# Design review: a minibinder against an Exiguobacterium flavodoxin domain

This site asks a helical binder to fit a surface made largely of loops, where exposed leucine and aromatic side chains lie among charged groups and backbone amides. Covering the nonpolar parts also takes water away from their polar neighbors, which then need suitable partners. The target is a flavodoxin domain-containing protein from an unclassified Exiguobacterium, and the binder is an 84-residue minibinder that meets it with its second and third helices.

Target sequence: MHIHLIYASLSGNTERMADFIEEALVEGGCTVDRINISYEKDYLDALHGDSNIIFGTYTWGDGALPTETRSFLKDLFAIDVKGHVAIFGTGEKQFKHYCRAIRESAYHFEKNGWEVHEWKLQIEQRPKDSEVKDIKQWTNNMIGDLSNDKSN

Starting binder: NEELEEKLEIAREKFKEFFKELRKILSKLSSEEFESIVHDKFEEVFKGLLKSNPGYSREELYYLLMEIFKELYKEVKEEWEKSQ

Structure prediction before any mutation:
């Protein structure tokens, strides 16, 4: 199956999660298109019809979505693309409500008719070595769920 | 190094001037507007710092800049909350 790995990563923490997610996707037999929307703007060109997205964002300030995440969601929901999305993210404990960006993203996807994977993955700052197994387990769970949903 | 420290002090002054101007309109801002405007400024300064310091990692420069930014942000965020 084909996965669009789309994430916002200013500091590189979310990008490090994406590295491990991509490794697990390729090991699981997926093809992957990958884009960091914090530094690249041509994120909609590859999206067509029914799409499988793994979406990652960091949290800003009082749990807000970063500007590039809000812009991406606005642009995505304005085109005729739908499908399945799994959401991951990073936060900073020094920011109040650092887990909120993931939940807000999920709400917006659901409101706009996307099927959101039940398990959301959140890691504080840069992934630790002990967390790599959790990231890969999360990714394999998502692959398994998408494979089972293919029947009829 | 001393060259990076000078650039970080320039960034500190950019934030101080930015927040000085932002304070003039705090009571007019919703939470989303406040955070968006502040995020845009942080990103602008950070990407400028990243471009002018290619010998440092993105993560390293981010957290150095965040250490400067976070005290000013907390102060102005509290003022914004009181203005609501």

All structures and binding effects here are model predictions, so experiments might show something different. Each variant is made from the best design so far, and every mutation is in the binder.

## The polar rim and the surface around target L10

The first variant changes Y to K at position 63, in helix 3, where the tyrosine hydrogen bonds to target N13 and E92 and rests against the latter. Adding this mutation should leave binding about the same, and the starting design stays. The lysine finds no lasting partner, while binder L50 gains contact with target Y39. The tyrosine's hydrogen bonds may be worth little more than bonds to water.

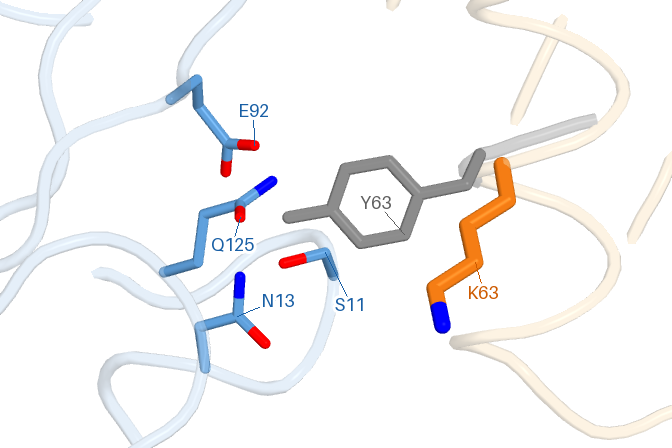
Y to K at position 63, with the old side chain in gray, the new one in orange, and target S11, N13, E92 and Q125 in blue. Only one of the repeated predictions is pictured each time, with dashes for its possible hydrogen bonds; the discussion ignores those that don't recur across predictions.

Binder F46, in helix 2, lies against target L10. With F to A at position 46, predicted binding is far weaker than for the best design so far. The variant has no reliable modelled placement on the target. Removing the ring probably leaves a hydrophobic gap that a methyl group cannot fill.

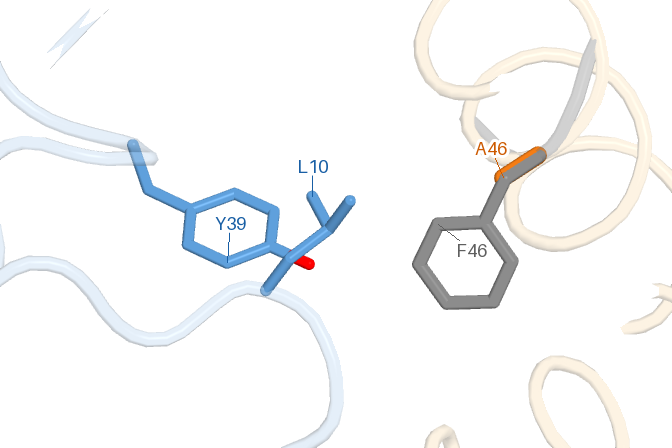
F to A at position 46, laid onto the earlier design's pose, with target L10 and Y39.

E to A at position 43 replaces a helix 2 glutamate that sits close to target E68. The binder bearing it is predicted to engage the target more tightly than the best design so far. The alanine just grazes target L10, and binder L50 settles against target Y39. Relief of repulsion between two negative charges is a likely reason, and A43 is carried forward.

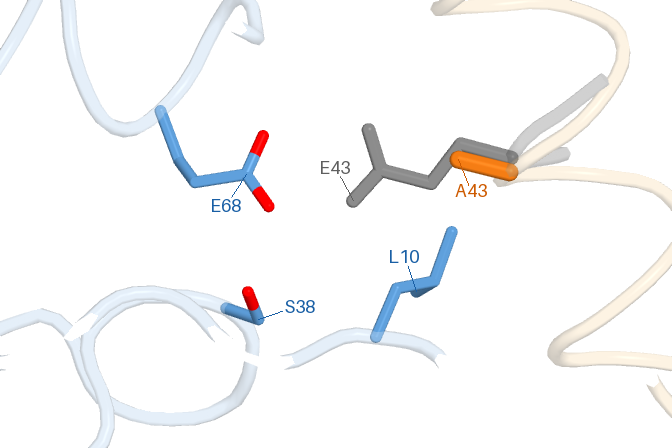
E to A at position 43, with target L10, S38 and E68.

Y to F at position 63 removes the hydroxyl from the tyrosine that hydrogen bonds to target N13 and E92. This mutation should make little difference to binding, and it is not kept. The phenylalanine holds no steady contact with the target. Since lysine is tolerated too, neither the ring nor its hydroxyl appears essential.

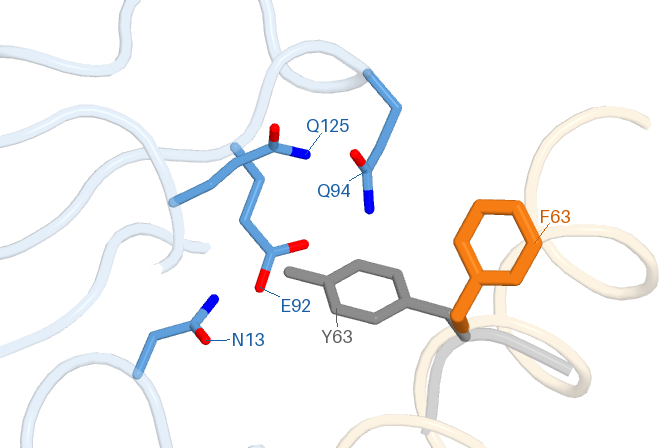
Y to F at position 63, with target N13, E92, Q94 and Q125.

## The contact face of helix 2

Binder H39 hydrogen bonds to target Y58 and T67 while nestling against W60, P66 and T67. For H to A at position 39 versus the best design so far, the prediction is much weaker binding. Alanine retains only the contact with target W60. Histidine probably suits this spot because one flat ring supplies both a packing surface and nitrogens for the neighboring hydroxyls.

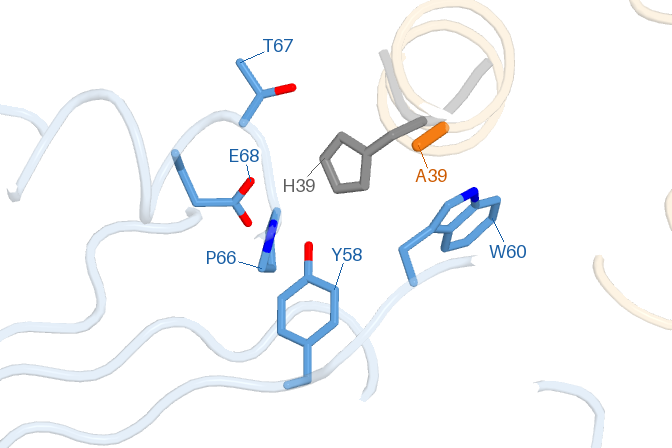
H to A at position 39, with target Y58, W60, P66, T67 and E68.

A to L at position 43 enlarges the side chain that only brushes target L10. The resulting binder is expected to hold the target less tightly than the best design so far. Leucine does pack against L10, but other contacts disappear: binder F42 with target L10, binder K47 with target Y39, and binder R58 with target S11. The added bulk may shift the helices, at a cost that new contacts from binder H39 and Y63 do not repay.

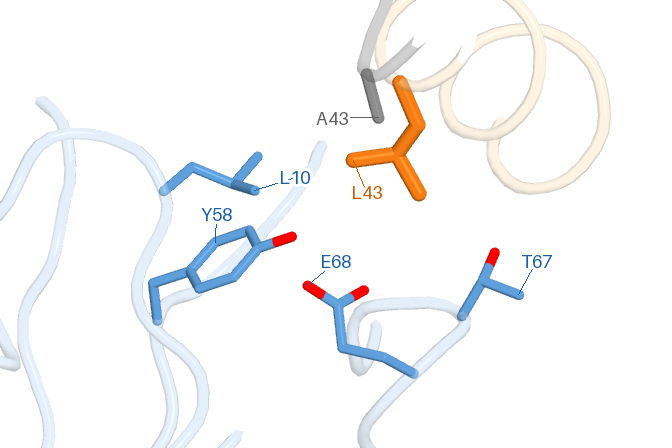
A to L at position 43, with target L10, Y58, T67 and E68.

Binder K47 hydrogen bonds to the backbone of target S38 and leans on target Y39. Introducing K to L at position 47 should weaken binding. Leucine preserves the Y39 contact but has no side-chain donor for the backbone. Lysine seems to do two jobs here, packing with its hydrocarbon stem and bonding with its amine.

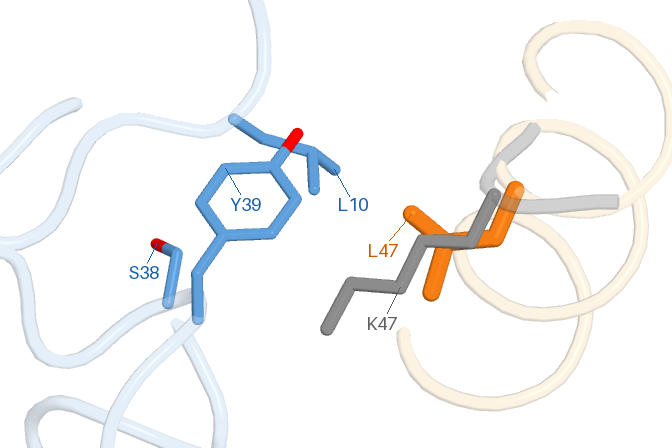
K to L at position 47, with target L10, S38 and Y39.

S to E at position 31 alters a helix 2 serine with no stable target contact. Against the best design so far, computed binding is stronger, and E31 is carried forward. The glutamate only skims target D62 and R100, while binder Y73 gains packing against target G61 and D62 and a hydrogen bond to the D62 backbone. The benefit may be indirect, since the glutamate's own contacts explain little.

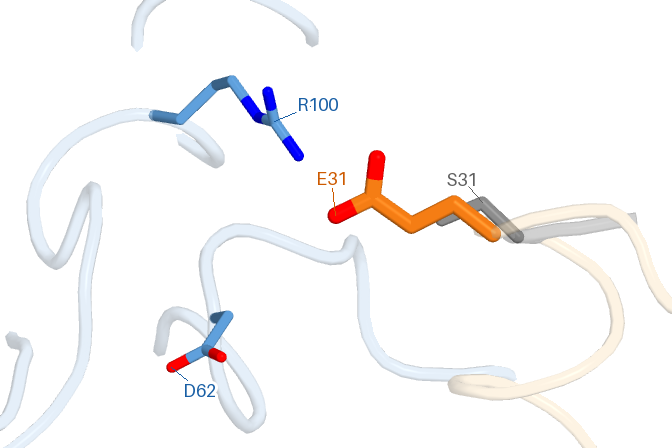
S to E at position 31, with target D62 and R100.

## Helix 3 and the target loops

E to N at position 59 replaces a glutamate that forms a salt bridge with target R126. The binder bearing this mutation is modelled as engaging the target more tightly than the best design so far, so N59 joins E31 and A43. Asparagine hydrogen bonds to target N13 and the backbone of target S11, and binder A43 now rests against target L10. A short, neutral amide plausibly matches this loop well enough to outweigh the lost salt bridge.

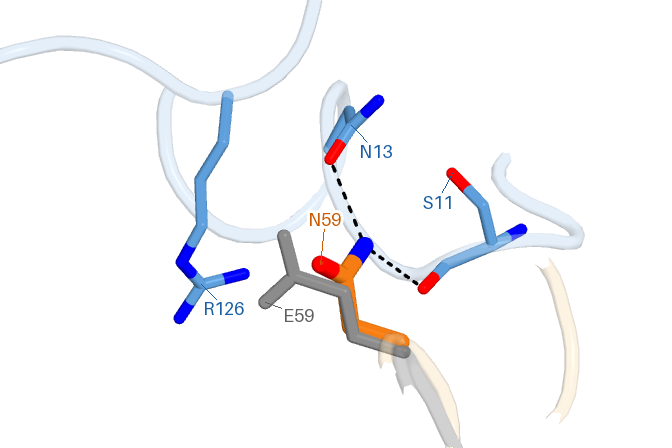
E to N at position 59, with target S11, N13 and R126.

Binder Y73 now lies against target G61 and F95 and hydrogen bonds to the backbone of target D62. Adding Y to F at position 73 should make binding far weaker. Phenylalanine keeps no steady target contact, binder E35 loses its backbone hydrogen bond to target W60, and binder K74 leaves target F95. The hydroxyl probably anchors the ring against this loop and steadies the contacts around it.

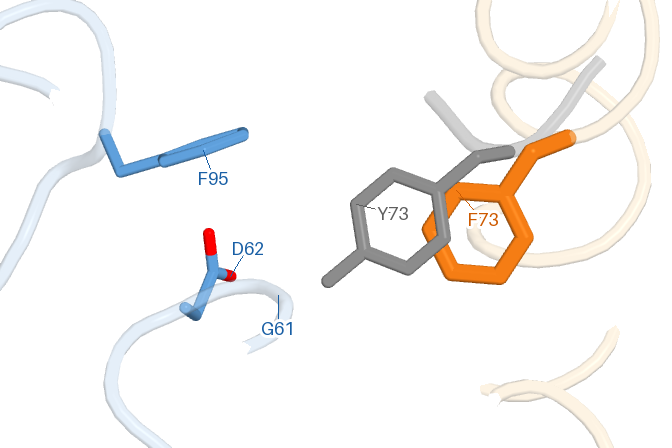
Y to F at position 73, with target G61, D62 and F95.

Y to L at position 73 puts an aliphatic side chain in place of the same tyrosine, which touches target G61, D62 and F95. Compared with the best design so far, predicted binding is weaker. Leucine also lacks a lasting partner, and binder K74 again loses target F95. Both replacements suggest that hydrophobicity alone is insufficient, though the contacts do not clearly explain why leucine costs less.

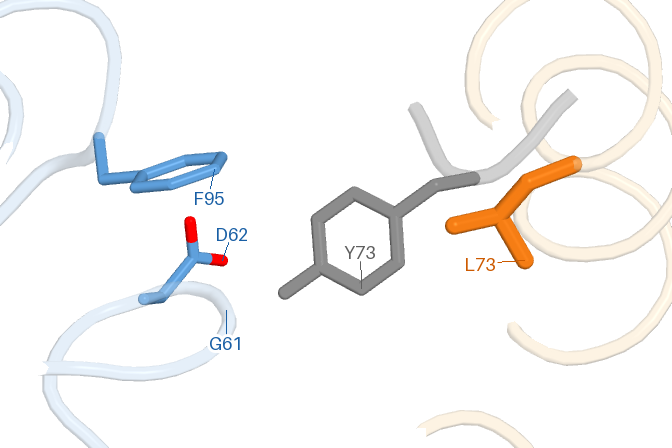
Y to L at position 73, with target G61, D62 and F95.

## The edge beside target D62

Binder E35, in helix 2, hydrogen bonds to target W60 through both backbone and side chain, and touches target A64. A binder with E to Q at position 35 is predicted to grip less tightly than the best design so far. Glutamine keeps only the A64 contact. Binder Y73 leaves target G61 and bonds to the side chain of target D62 instead of its backbone, while binder K74 loses target F95. The carboxylate, a better hydrogen bond acceptor than an amide, may help keep this loop aligned with the binder.

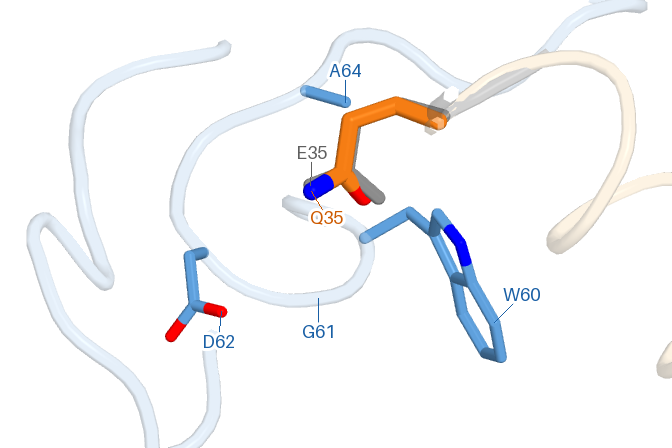
E to Q at position 35, with target W60, G61, D62 and A64.

E to H at position 31 exchanges a glutamate that now only grazes target R100. The mutation should leave binding essentially unchanged, and E31 stays. Histidine brushes target D62, and binder K74 loses contact with target F95. Negative charge therefore seems unnecessary here, and the advantage over serine remains unexplained.

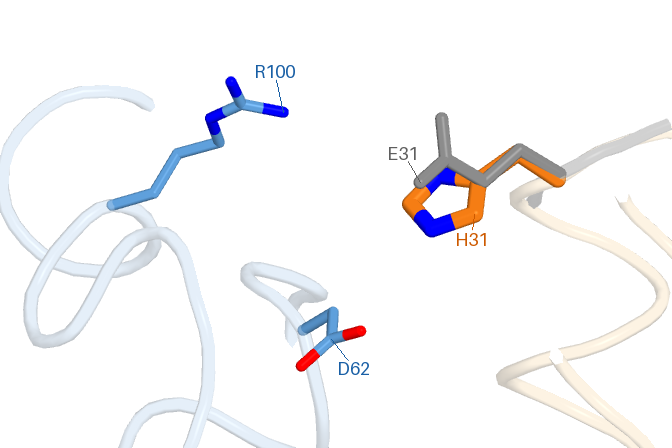
E to H at position 31, with target D62 and R100.

## The surface spanning target L10, W60 and F95

A to Q at position 43 lengthens the side chain resting on target L10. Relative to the best design so far, modelled binding is far weaker. Glutamine keeps the L10 contact and adds a hydrogen bond to target E68. Binder H39 and R58 gain bonds to the target backbone, while binder D40 stops packing against target T67. These contacts do not account for so large a penalty, but alanine's lead over glutamate, leucine and glutamine suggests that space is limited.

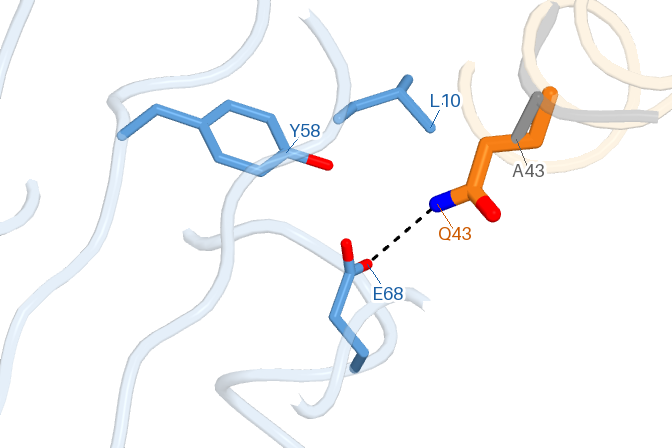
A to Q at position 43, with target L10, Y58 and E68.

Binder F42, in helix 2, spans target L10 and W60. The binder bearing F to I at position 42 is expected to engage the target much less tightly than the best design so far. Isoleucine reaches only W60, binder A43 loses target L10, and binder M66 loses target W60, although binder K47 and R58 gain contacts with L10. A shorter, branched side chain apparently cannot bridge the two surfaces as the ring does.

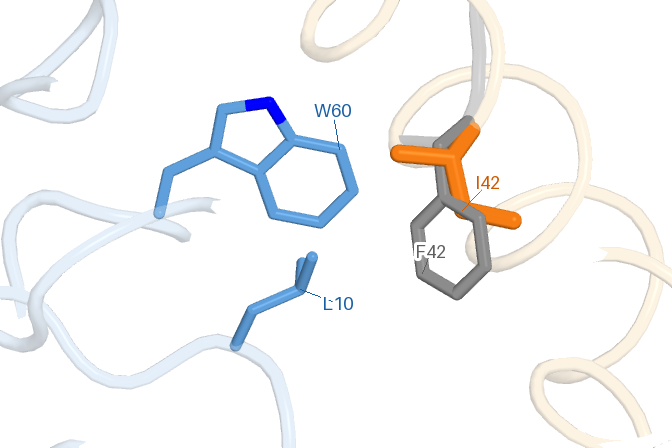
F to I at position 42, with target L10 and W60.

M to Q at position 66 places an amide in helix 3, where methionine lies against target W60 and F95. Binding should be about the same with this mutation, and M66 stays. Glutamine keeps F95, gives up W60, and hydrogen bonds to target E92 and Q94. At this boundary between aromatic and polar surfaces, the new bonds plausibly offset the lost packing.

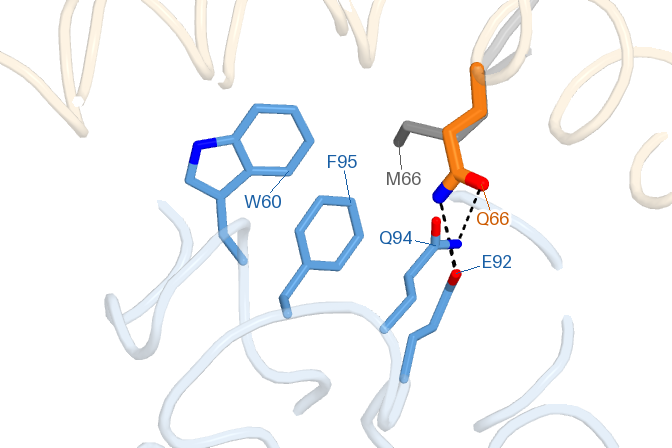
M to Q at position 66, with target W60, E92, Q94 and F95.

F to D at position 42 substitutes a carboxylate for the ring touching target L10 and W60. Set against the best design so far, predicted binding is far weaker. No dependable bound arrangement emerges, so the new contacts are unknown. Aspartate probably fails to span the patch, as isoleucine does, and also puts a charge against nonpolar surface.

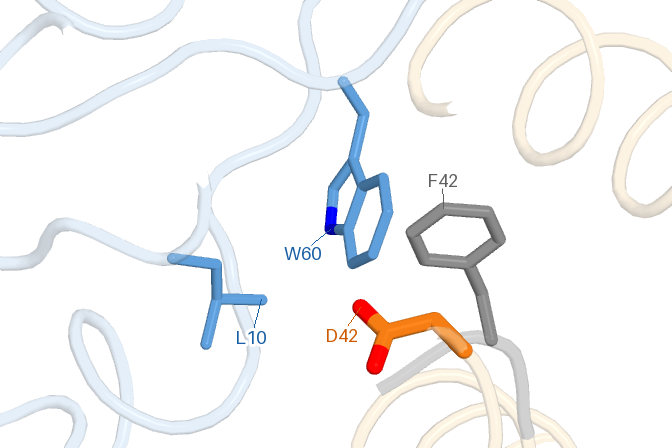
F to D at position 42, with target L10 and W60.

## The whole interface

The best design overall combines S to E at position 31, E to A at position 43 and E to N at position 59. It is predicted to bind far better than the starting design, with a confidently modelled interface.

Final binder: NEELEEKLEIAREKFKEFFKELRKILSKLSEEEFESIVHDKFAEVFKGLLKSNPGYSRNELYYLLMEIFKELYKEVKEEWEKSQ

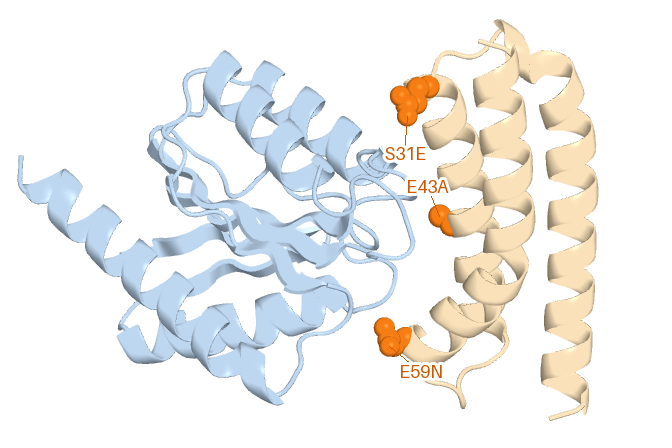
The final complex, with the target in pale blue, the binder in pale orange, and side chains that differ from the start as orange spheres.

The predictions favor aromatic rings at binder positions 42 and 46 to cover target L10, with F42 also reaching target W60. Around them, they favor side chains that both pack and hydrogen bond: histidine at 39, tyrosine at 73, glutamate at 35 and lysine at 47. Position 43 does best with a small alanine, and position 59 with an asparagine that meets target S11 and N13. There is more freedom at 31 (glutamate or histidine), 63 (tyrosine, phenylalanine or lysine) and 66 (methionine or glutamine).

The same predictions argue against shrinking the rings at 42 and 46, placing bulk or negative charge at 43, neutralizing E35, or removing the polar groups of H39, K47 and Y73. Where a binder side chain hydrogen bonds to the backbone of a target loop, as at 47, 59 and 73, they favor keeping that bond.